# Substitutions in a minibinder against a DUF2190 family protein

The target is a DUF2190 family protein from Bacillota.

Target sequence, possibly a single domain: MKVSYEGVAEQVATFQVDTTDTTMLTPGAAVALSGNGTVKACPASATPAGVVRSVENGMAAVQVAGYMRFPCAEAMTVGYAQLALDSSKKLAAGSTGRGGLVTDVDGDTDTCGVIFC

Starting minibinder: GSMTPRIYPDESGDGYILEISRRIRTNDGRLRDNRMKVDLNDVPESEYPAVVAEAMRMFEDVLRQVYQ

A model of the two together, with the target as the first chain:
């Protein structure tokens, strides 16, 4: 059963795009803070601060809370977990990370929906 | 807010979507619409009432965890 929770608890904020990072940010990309008010592509094994909604003029609208979708590790299951990107930049549960509620796992697209508050 | 289920045709397919919505007032005083969608494409119509009941329970549990 495919489900989604679009817009639940959603919060969006605007950040500067880190000009020292060579990775282009596009809608759907996970990001991490790289300085005051500044984001870059989320590194492998790091915890995402949010997901890019749009990028214009060196600024990114980043969803920082609420329902977001990520590529996920093969073993992802629903429930509350501590979440971070693994070495392949897929969201995975572990002993550290950002607490979130995994609401759905889609094995056809290898993605999961997560609510971060 | 009370939960409001709706079933309507999927525009991009030949199936149906179940949407459940609930309006919640957040701490900043704003009303937020919350929605859960379920793809009914491979669900027999005879099972729709059970899927609606399960989805409503799932949505209530998710919203309770999110909004406490």
């Amino acid at each position: 059963m495919k489900v989604s929770y679009e817009g639940v608890a959603e919060q969006v904020a605007t950040f500067q795009v880190d000009t020292t990072d060579t990775t282009m940010l596009t809608p759907g990309a996970a990001v991490a803070l790289s300085g005051n008010g500044t984001v870059k592509a989320c590194p492998a094994s790091a915890t995402p601060a949010g997901v890019v909604r749009s990028v214009e003029n060196g600024m990114a609208a980043v969803q920082v809370a609420g329902y977001m979708r990520f590529p996920c590790a093969e073993a992802m299951t629903v429930g509350y977990a501590q979440l971070a990107l693994d070495s392949s930049k897929k969201l995975a549960a572990g002993s550290t990370g950002r607490g979130g509620l995994v609401t759905d796992v889609d094995g056809d697209t290898d993605t999961c929906g997560v609510i971060f508050c | 807010g009370s939960m409001t289920p709706r079933i309507y045709p999927d525009e991009s397919g030949d199936g149906y979507i179940l949407e459940i919505s609930r309006r919640i007032r957040t701490n900043d005083g704003r009303l937020r619409d919350n929605r859960m969608k379920v793809d009914l494409n491979d669900v027999p119509e005879s099972e729709y009432p059970a899927v609606v009941a399960e989805a409503m329970r799932m949505f209530e549990d998710v919203l309770r965890q999110v909004y406490q």

All structures and binding effects here are computed rather than measured, and may be mistaken.

## 1. Val62Thr

Binder Val62, in the helix, packs against target Tyr5 and Thr103. With threonine there, the candidate underperforms the starting design in silico and is dropped. No reliable pose emerges, perhaps because a hydroxyl is poorly satisfied where a methyl group was packed.

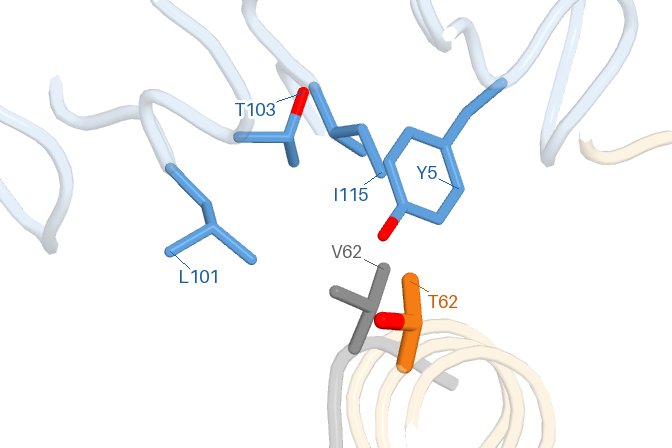
Val62Thr, with the old side chain in gray, the new one in orange, and target Tyr5, Leu101, Thr103 and Ile115 in blue. Dashes in these pictures mark polar contacts in a single prediction; the text goes by what most predictions agree on, which may be fewer bonds.

## 2. Asn34Tyr

Tyrosine replaces Asn34, which lies in the binder's third strand against target Val8. Computed binding falls sharply, so asparagine stays. The binder cannot be placed with confidence, suggesting that the ring is too bulky beside this target loop.

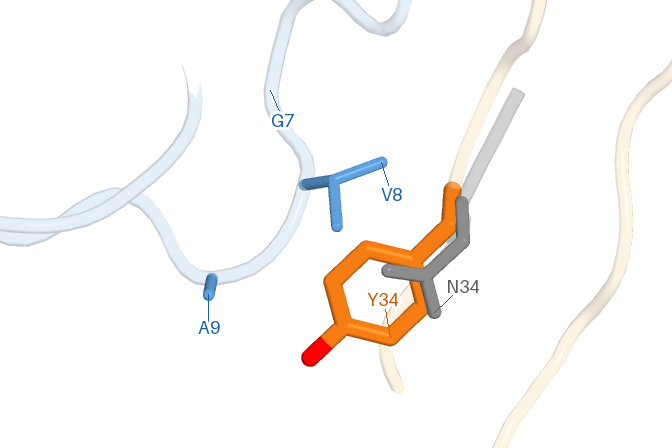
Asn34Tyr beside target Gly7, Val8 and Ala9.

## 3. Val51Thr

Val51 of the binder's helix, which only grazes target Met1, becomes threonine. The substitution is predicted to stabilize the complex and is carried forward. Thr51 touches Met1 just as lightly, so the contacts do not explain the gain.

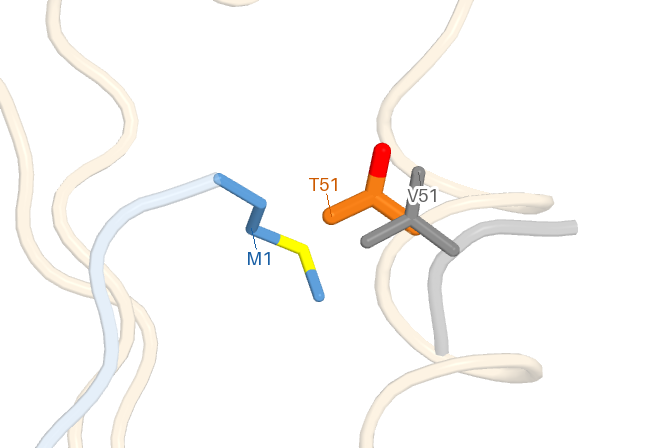
Val51Thr near target Met1.

## 4. Met36Leu

Leucine replaces binder Met36, a strand residue resting on target Val3 and Tyr5. In silico, the candidate greatly underperforms the best design so far and is discarded. Leucine reaches the same partners, but its shorter, branched shape may fit them less closely.

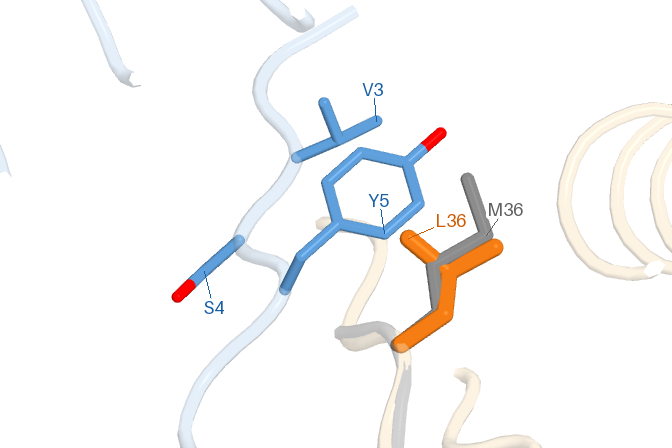
Met36Leu with target Val3, Ser4 and Tyr5.

## 5. Lys37Tyr and Met58Tyr

Tyrosines replace binder Lys37, whose backbone pairs with target Ser4, and binder Met58, which leans on target Met1. Together they are predicted to destabilize the complex severely, and neither is kept. The binding geometry becomes uncertain. Crowding near Met1 is plausible, but the effects cannot be separated.

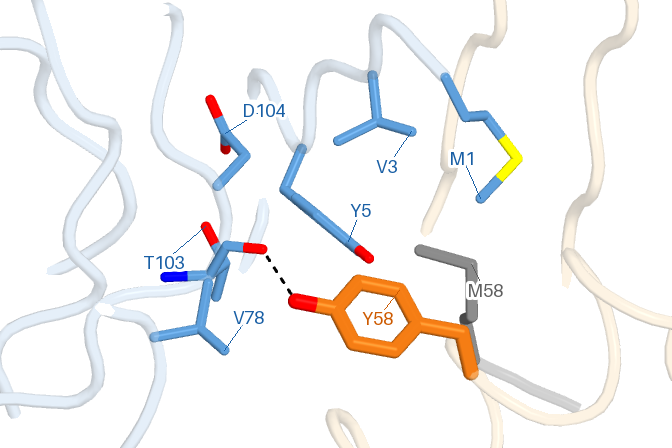
Met58Tyr among target Met1, Val3, Tyr5, Val78, Thr103 and Asp104.

## 6. Phe59Tyr and Gln65His

In the binder's helix, Phe59 contacts target Tyr5 and Gln65 contacts target Leu101. When they become tyrosine and histidine, computed binding goes far down and the candidate is set aside. No convincing complex is modelled. A buried hydroxyl, an ill-fitting imidazole or both could be responsible.

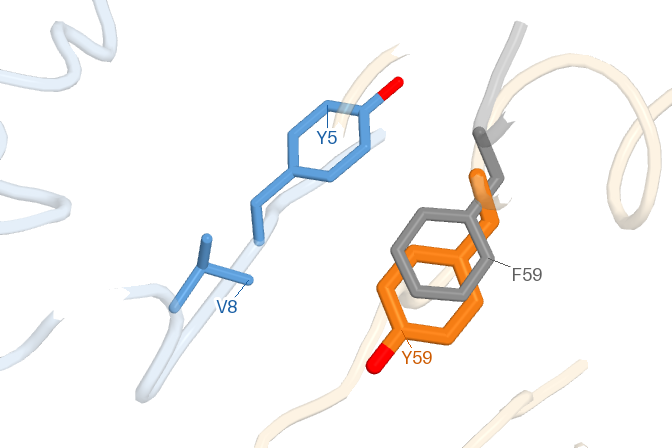
Phe59Tyr with target Tyr5 and Val8.

## 7. Met36Leu and Tyr48Trp

Leucine again replaces binder Met36 over target Val3 and Tyr5, while tryptophan replaces binder Tyr48, which has no lasting target contact. The pair underperforms heavily in silico and is dropped. Leu36 keeps methionine's partners and Trp48 finds none. Since Met36Leu alone is so costly, it probably accounts for the loss.

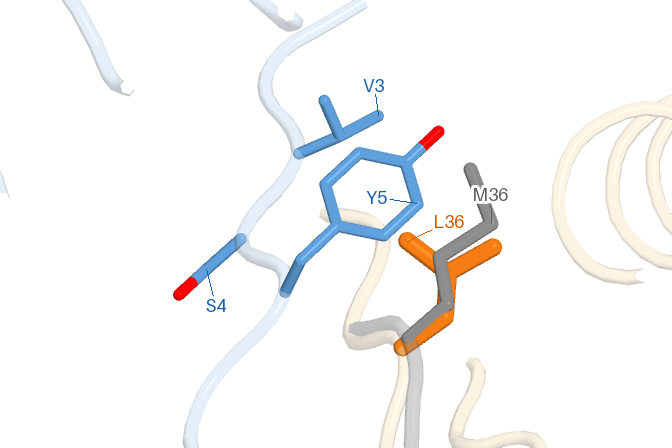
Met36Leu in this candidate, with target Val3, Ser4 and Tyr5.

## 8. Asn34Ala

Binder Asn34, against target Val8, is trimmed to alanine. Computed binding goes down, leaving the best design so far unchanged. Ala34 still meets Val8, binder Leu63 joins it there, and binder Arg35 gains a backbone hydrogen bond with target Glu6. However, binder Arg32 loses its hydrogen bond to the backbone of target Glu10, which may outweigh those additions.

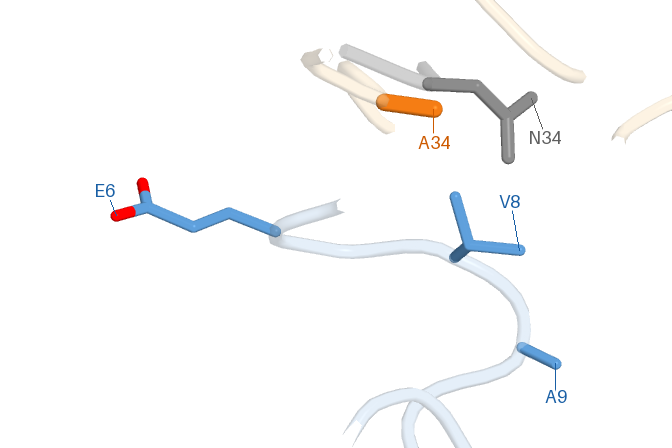
Asn34Ala with target Glu6, Val8 and Ala9.

## 9. Arg32Gln

Glutamine replaces binder Arg32, which hydrogen-bonds to the backbone of target Glu10. The substitution is predicted to destabilize the complex strongly and is not kept. Gln32 merely brushes target Ala9, probably lacking the reach to preserve the bond.

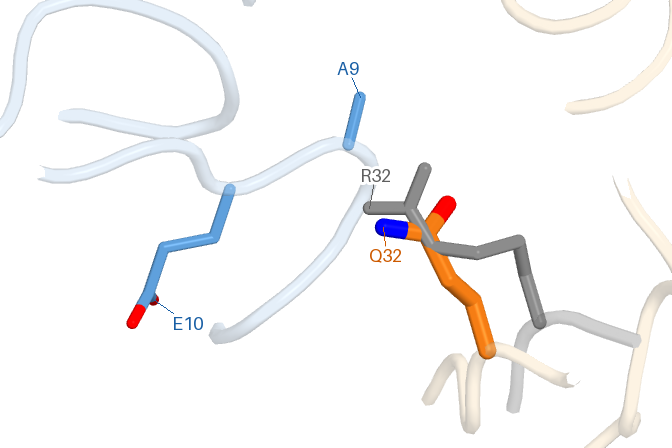
Arg32Gln near target Ala9 and Glu10.

## 10. Lys37His

Binder Lys37, paired through its backbone with target Ser4, becomes histidine. This candidate outperforms the best design so far in silico and takes its place. His37 makes the same backbone hydrogen bond, so the contacts offer no clear reason.

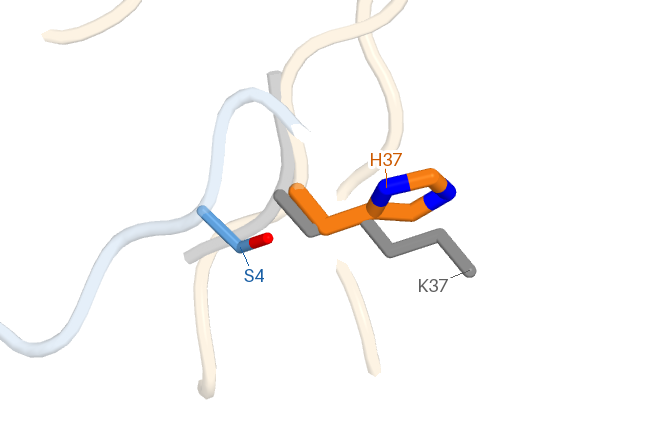
Lys37His opposite target Ser4.

## 11. Ser2Pro and Asn34Ala

Proline replaces binder Ser2, a loop residue without persistent target contact, and alanine replaces binder Asn34, which now only skims target Val8 and Ala9. Computed binding goes up, and both substitutions are carried forward.

Pro2 stays out of the interface, while Ala34 lightly touches target Glu6, Gly7 and Val8. Binder Arg35 gains backbone pairing with Glu6, and binder Leu63 and Val66 settle onto Val8. A small side chain may let the binder close around this loop. Yet Asn34Ala alone underperforms in candidate 8, so the difference could lie with Pro2 or with the presence of His37.

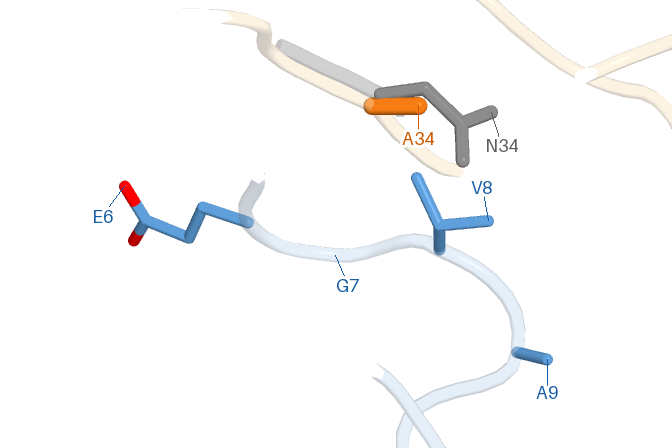
Asn34Ala beside target Glu6, Gly7, Val8 and Ala9.

## 12. Val66Tyr

Near the end of the binder's helix, Val66 sits against target Val8 and Ile115. Tyrosine here is predicted to destabilize the complex greatly, so valine remains. No dependable pose is found, probably because the ring overfills a space suited to a compact side chain.

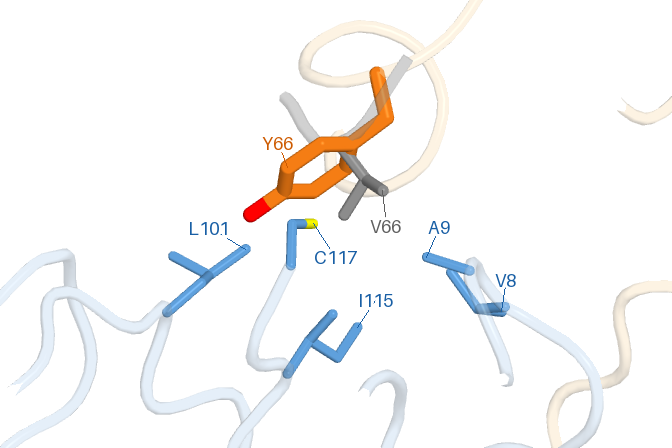
Val66Tyr laid onto the earlier design's pose, with target Val8, Ala9, Leu101, Ile115 and Cys117.

## 13. Asn41Ser

Serine replaces Asn41, a binder loop residue with no regular target partner. Computed binding is essentially unchanged, and the substitution is not adopted. Ser41 likewise stays clear of the target. Binder Glu54 loses its contact with target Met1, apparently at little cost.

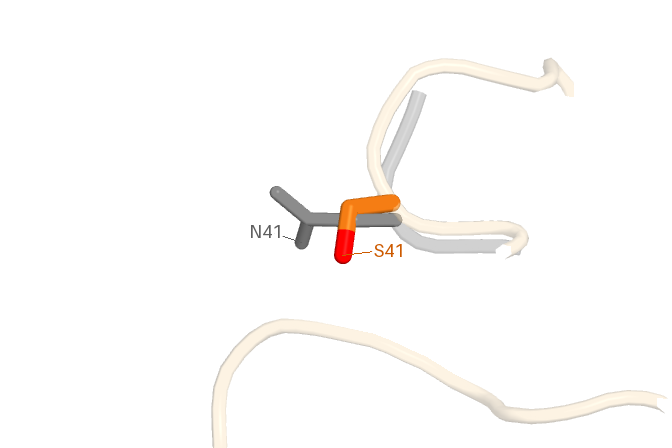
Asn41Ser, with no target residue close enough to be drawn.

## 14. His37Lys

Binder His37, backbone-bonded to target Ser4, reverts to lysine. The candidate underperforms by a wide margin in silico, and histidine stays. Lys37 keeps the bond and even adds packing and a salt bridge with target Glu6, while binder Glu54 leaves target Met1.

That last contact also disappears harmlessly in candidate 13, so the contacts explain little. Both directions of the exchange favor histidine, showing that an added salt bridge need not improve a design.

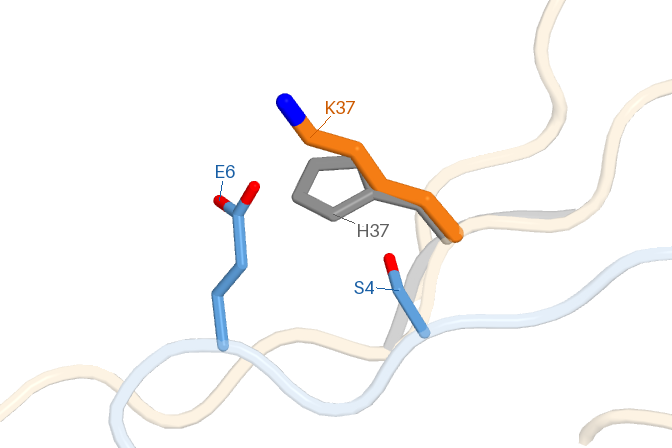
His37Lys with target Ser4 and Glu6.

## 15. Arg35Ile

Binder Arg35 holds target Glu6 through a backbone hydrogen bond and a salt bridge. With isoleucine in its place, computed binding drops steeply and the candidate is rejected. The backbone bond survives, but the salt bridge goes, as does binder Glu54's contact with target Met1. The missing charge pair is the likelier cause.

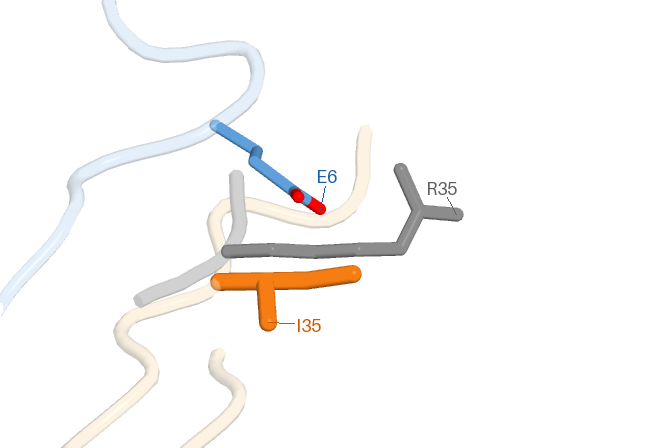
Arg35Ile opposite target Glu6.

## 16. Val66Met

Methionine replaces binder Val66 against target Val8 and Ile115. A large destabilization is predicted, and valine is retained. As with tyrosine, the binder's placement becomes doubtful, suggesting that even a flexible hydrophobic side chain can be too long here.

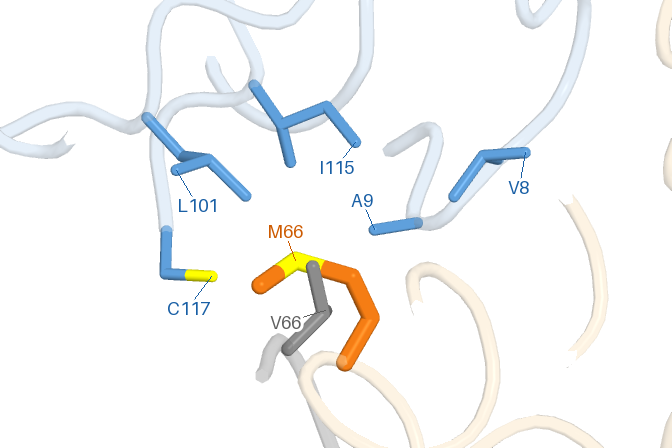
Val66Met among target Val8, Ala9, Leu101, Ile115 and Cys117.

## 17. Tyr67Val

Binder Tyr67, which hydrogen-bonds to the backbone of target Ala9, becomes valine. In silico the candidate underperforms severely, and it goes no further. Val67 makes no lasting contact, and binder Leu63 slips off target Val8. Tyrosine probably tethers the helix end to this loop.

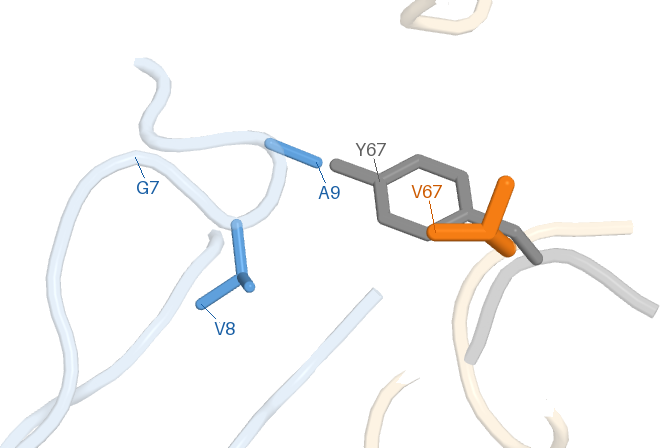
Tyr67Val near target Gly7, Val8 and Ala9.

## 18. Met36Ile

Isoleucine replaces binder Met36, which spans target Val3 and Tyr5. Computed binding goes down sharply, so methionine stays. Ile36 keeps Tyr5 but loses Val3, and new packing of binder Tyr67 on target Ala9 does not compensate. Together with leucine, this suggests a need for a long, unbranched side chain.

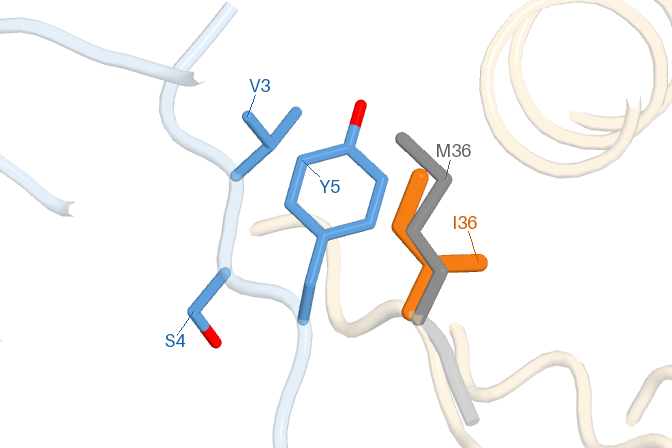
Met36Ile with target Val3, Ser4 and Tyr5.

## What this target wants from a binder

The best design overall is candidate 11, which carries Ser2Pro, Asn34Ala, Lys37His and Val51Thr. It far outperforms the starting design in silico, and its interface is modelled with confidence.

Final sequence: GPMTPRIYPDESGDGYILEISRRIRTNDGRLRDARMHVDLNDVPESEYPATVAEAMRMFEDVLRQVYQ

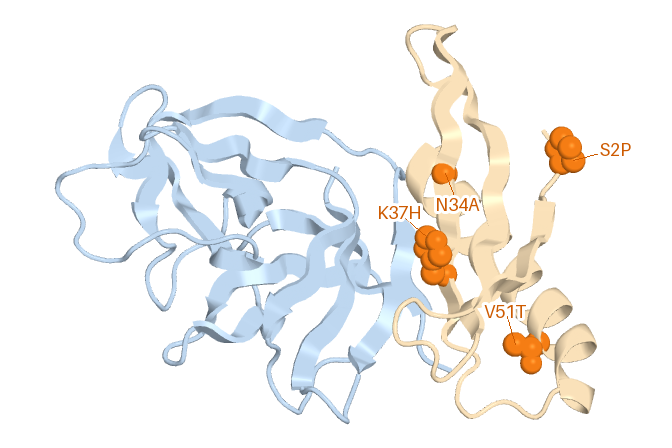
The final complex, with the target in pale blue, the binder in pale orange and the side chains that differ from the start as orange spheres.

The predictions favor a binder strand running along the target's N-terminal segment, with binder Arg35, His37 and Asp39 pairing through their backbones with target Glu6, Ser4 and Lys2. On this strand they favor a positive side chain at 35 for target Glu6, flexible methionine at 36 across target Val3 and Tyr5, and histidine over lysine at 37. Alanine at 34 is favored only in the company of Pro2 and His37. Arginine is preferred to glutamine at 32, although its bond to target Glu10 is not among the final contacts.

The binder's helix supplies a largely hydrophobic face: Met58 on target Met1, Phe59 and Val62 on target Tyr5, Leu63 on target Val8, and Val66 on target Val8 and Ile115. Binder Gln65 covers target Leu101. The predictions favor compact, nonpolar valines at 62 and 66, a tyrosine at 67 that reaches the backbone of target Ala9, and, for unclear reasons, threonine at 51.

They disfavor bulk at binder positions 34 and 66, branching at 36, a hydroxyl at 62, and shortening the polar side chains at 32, 35 or 67. Tyrosines at 58 and 59 are also suspect, though each appears only alongside another substitution.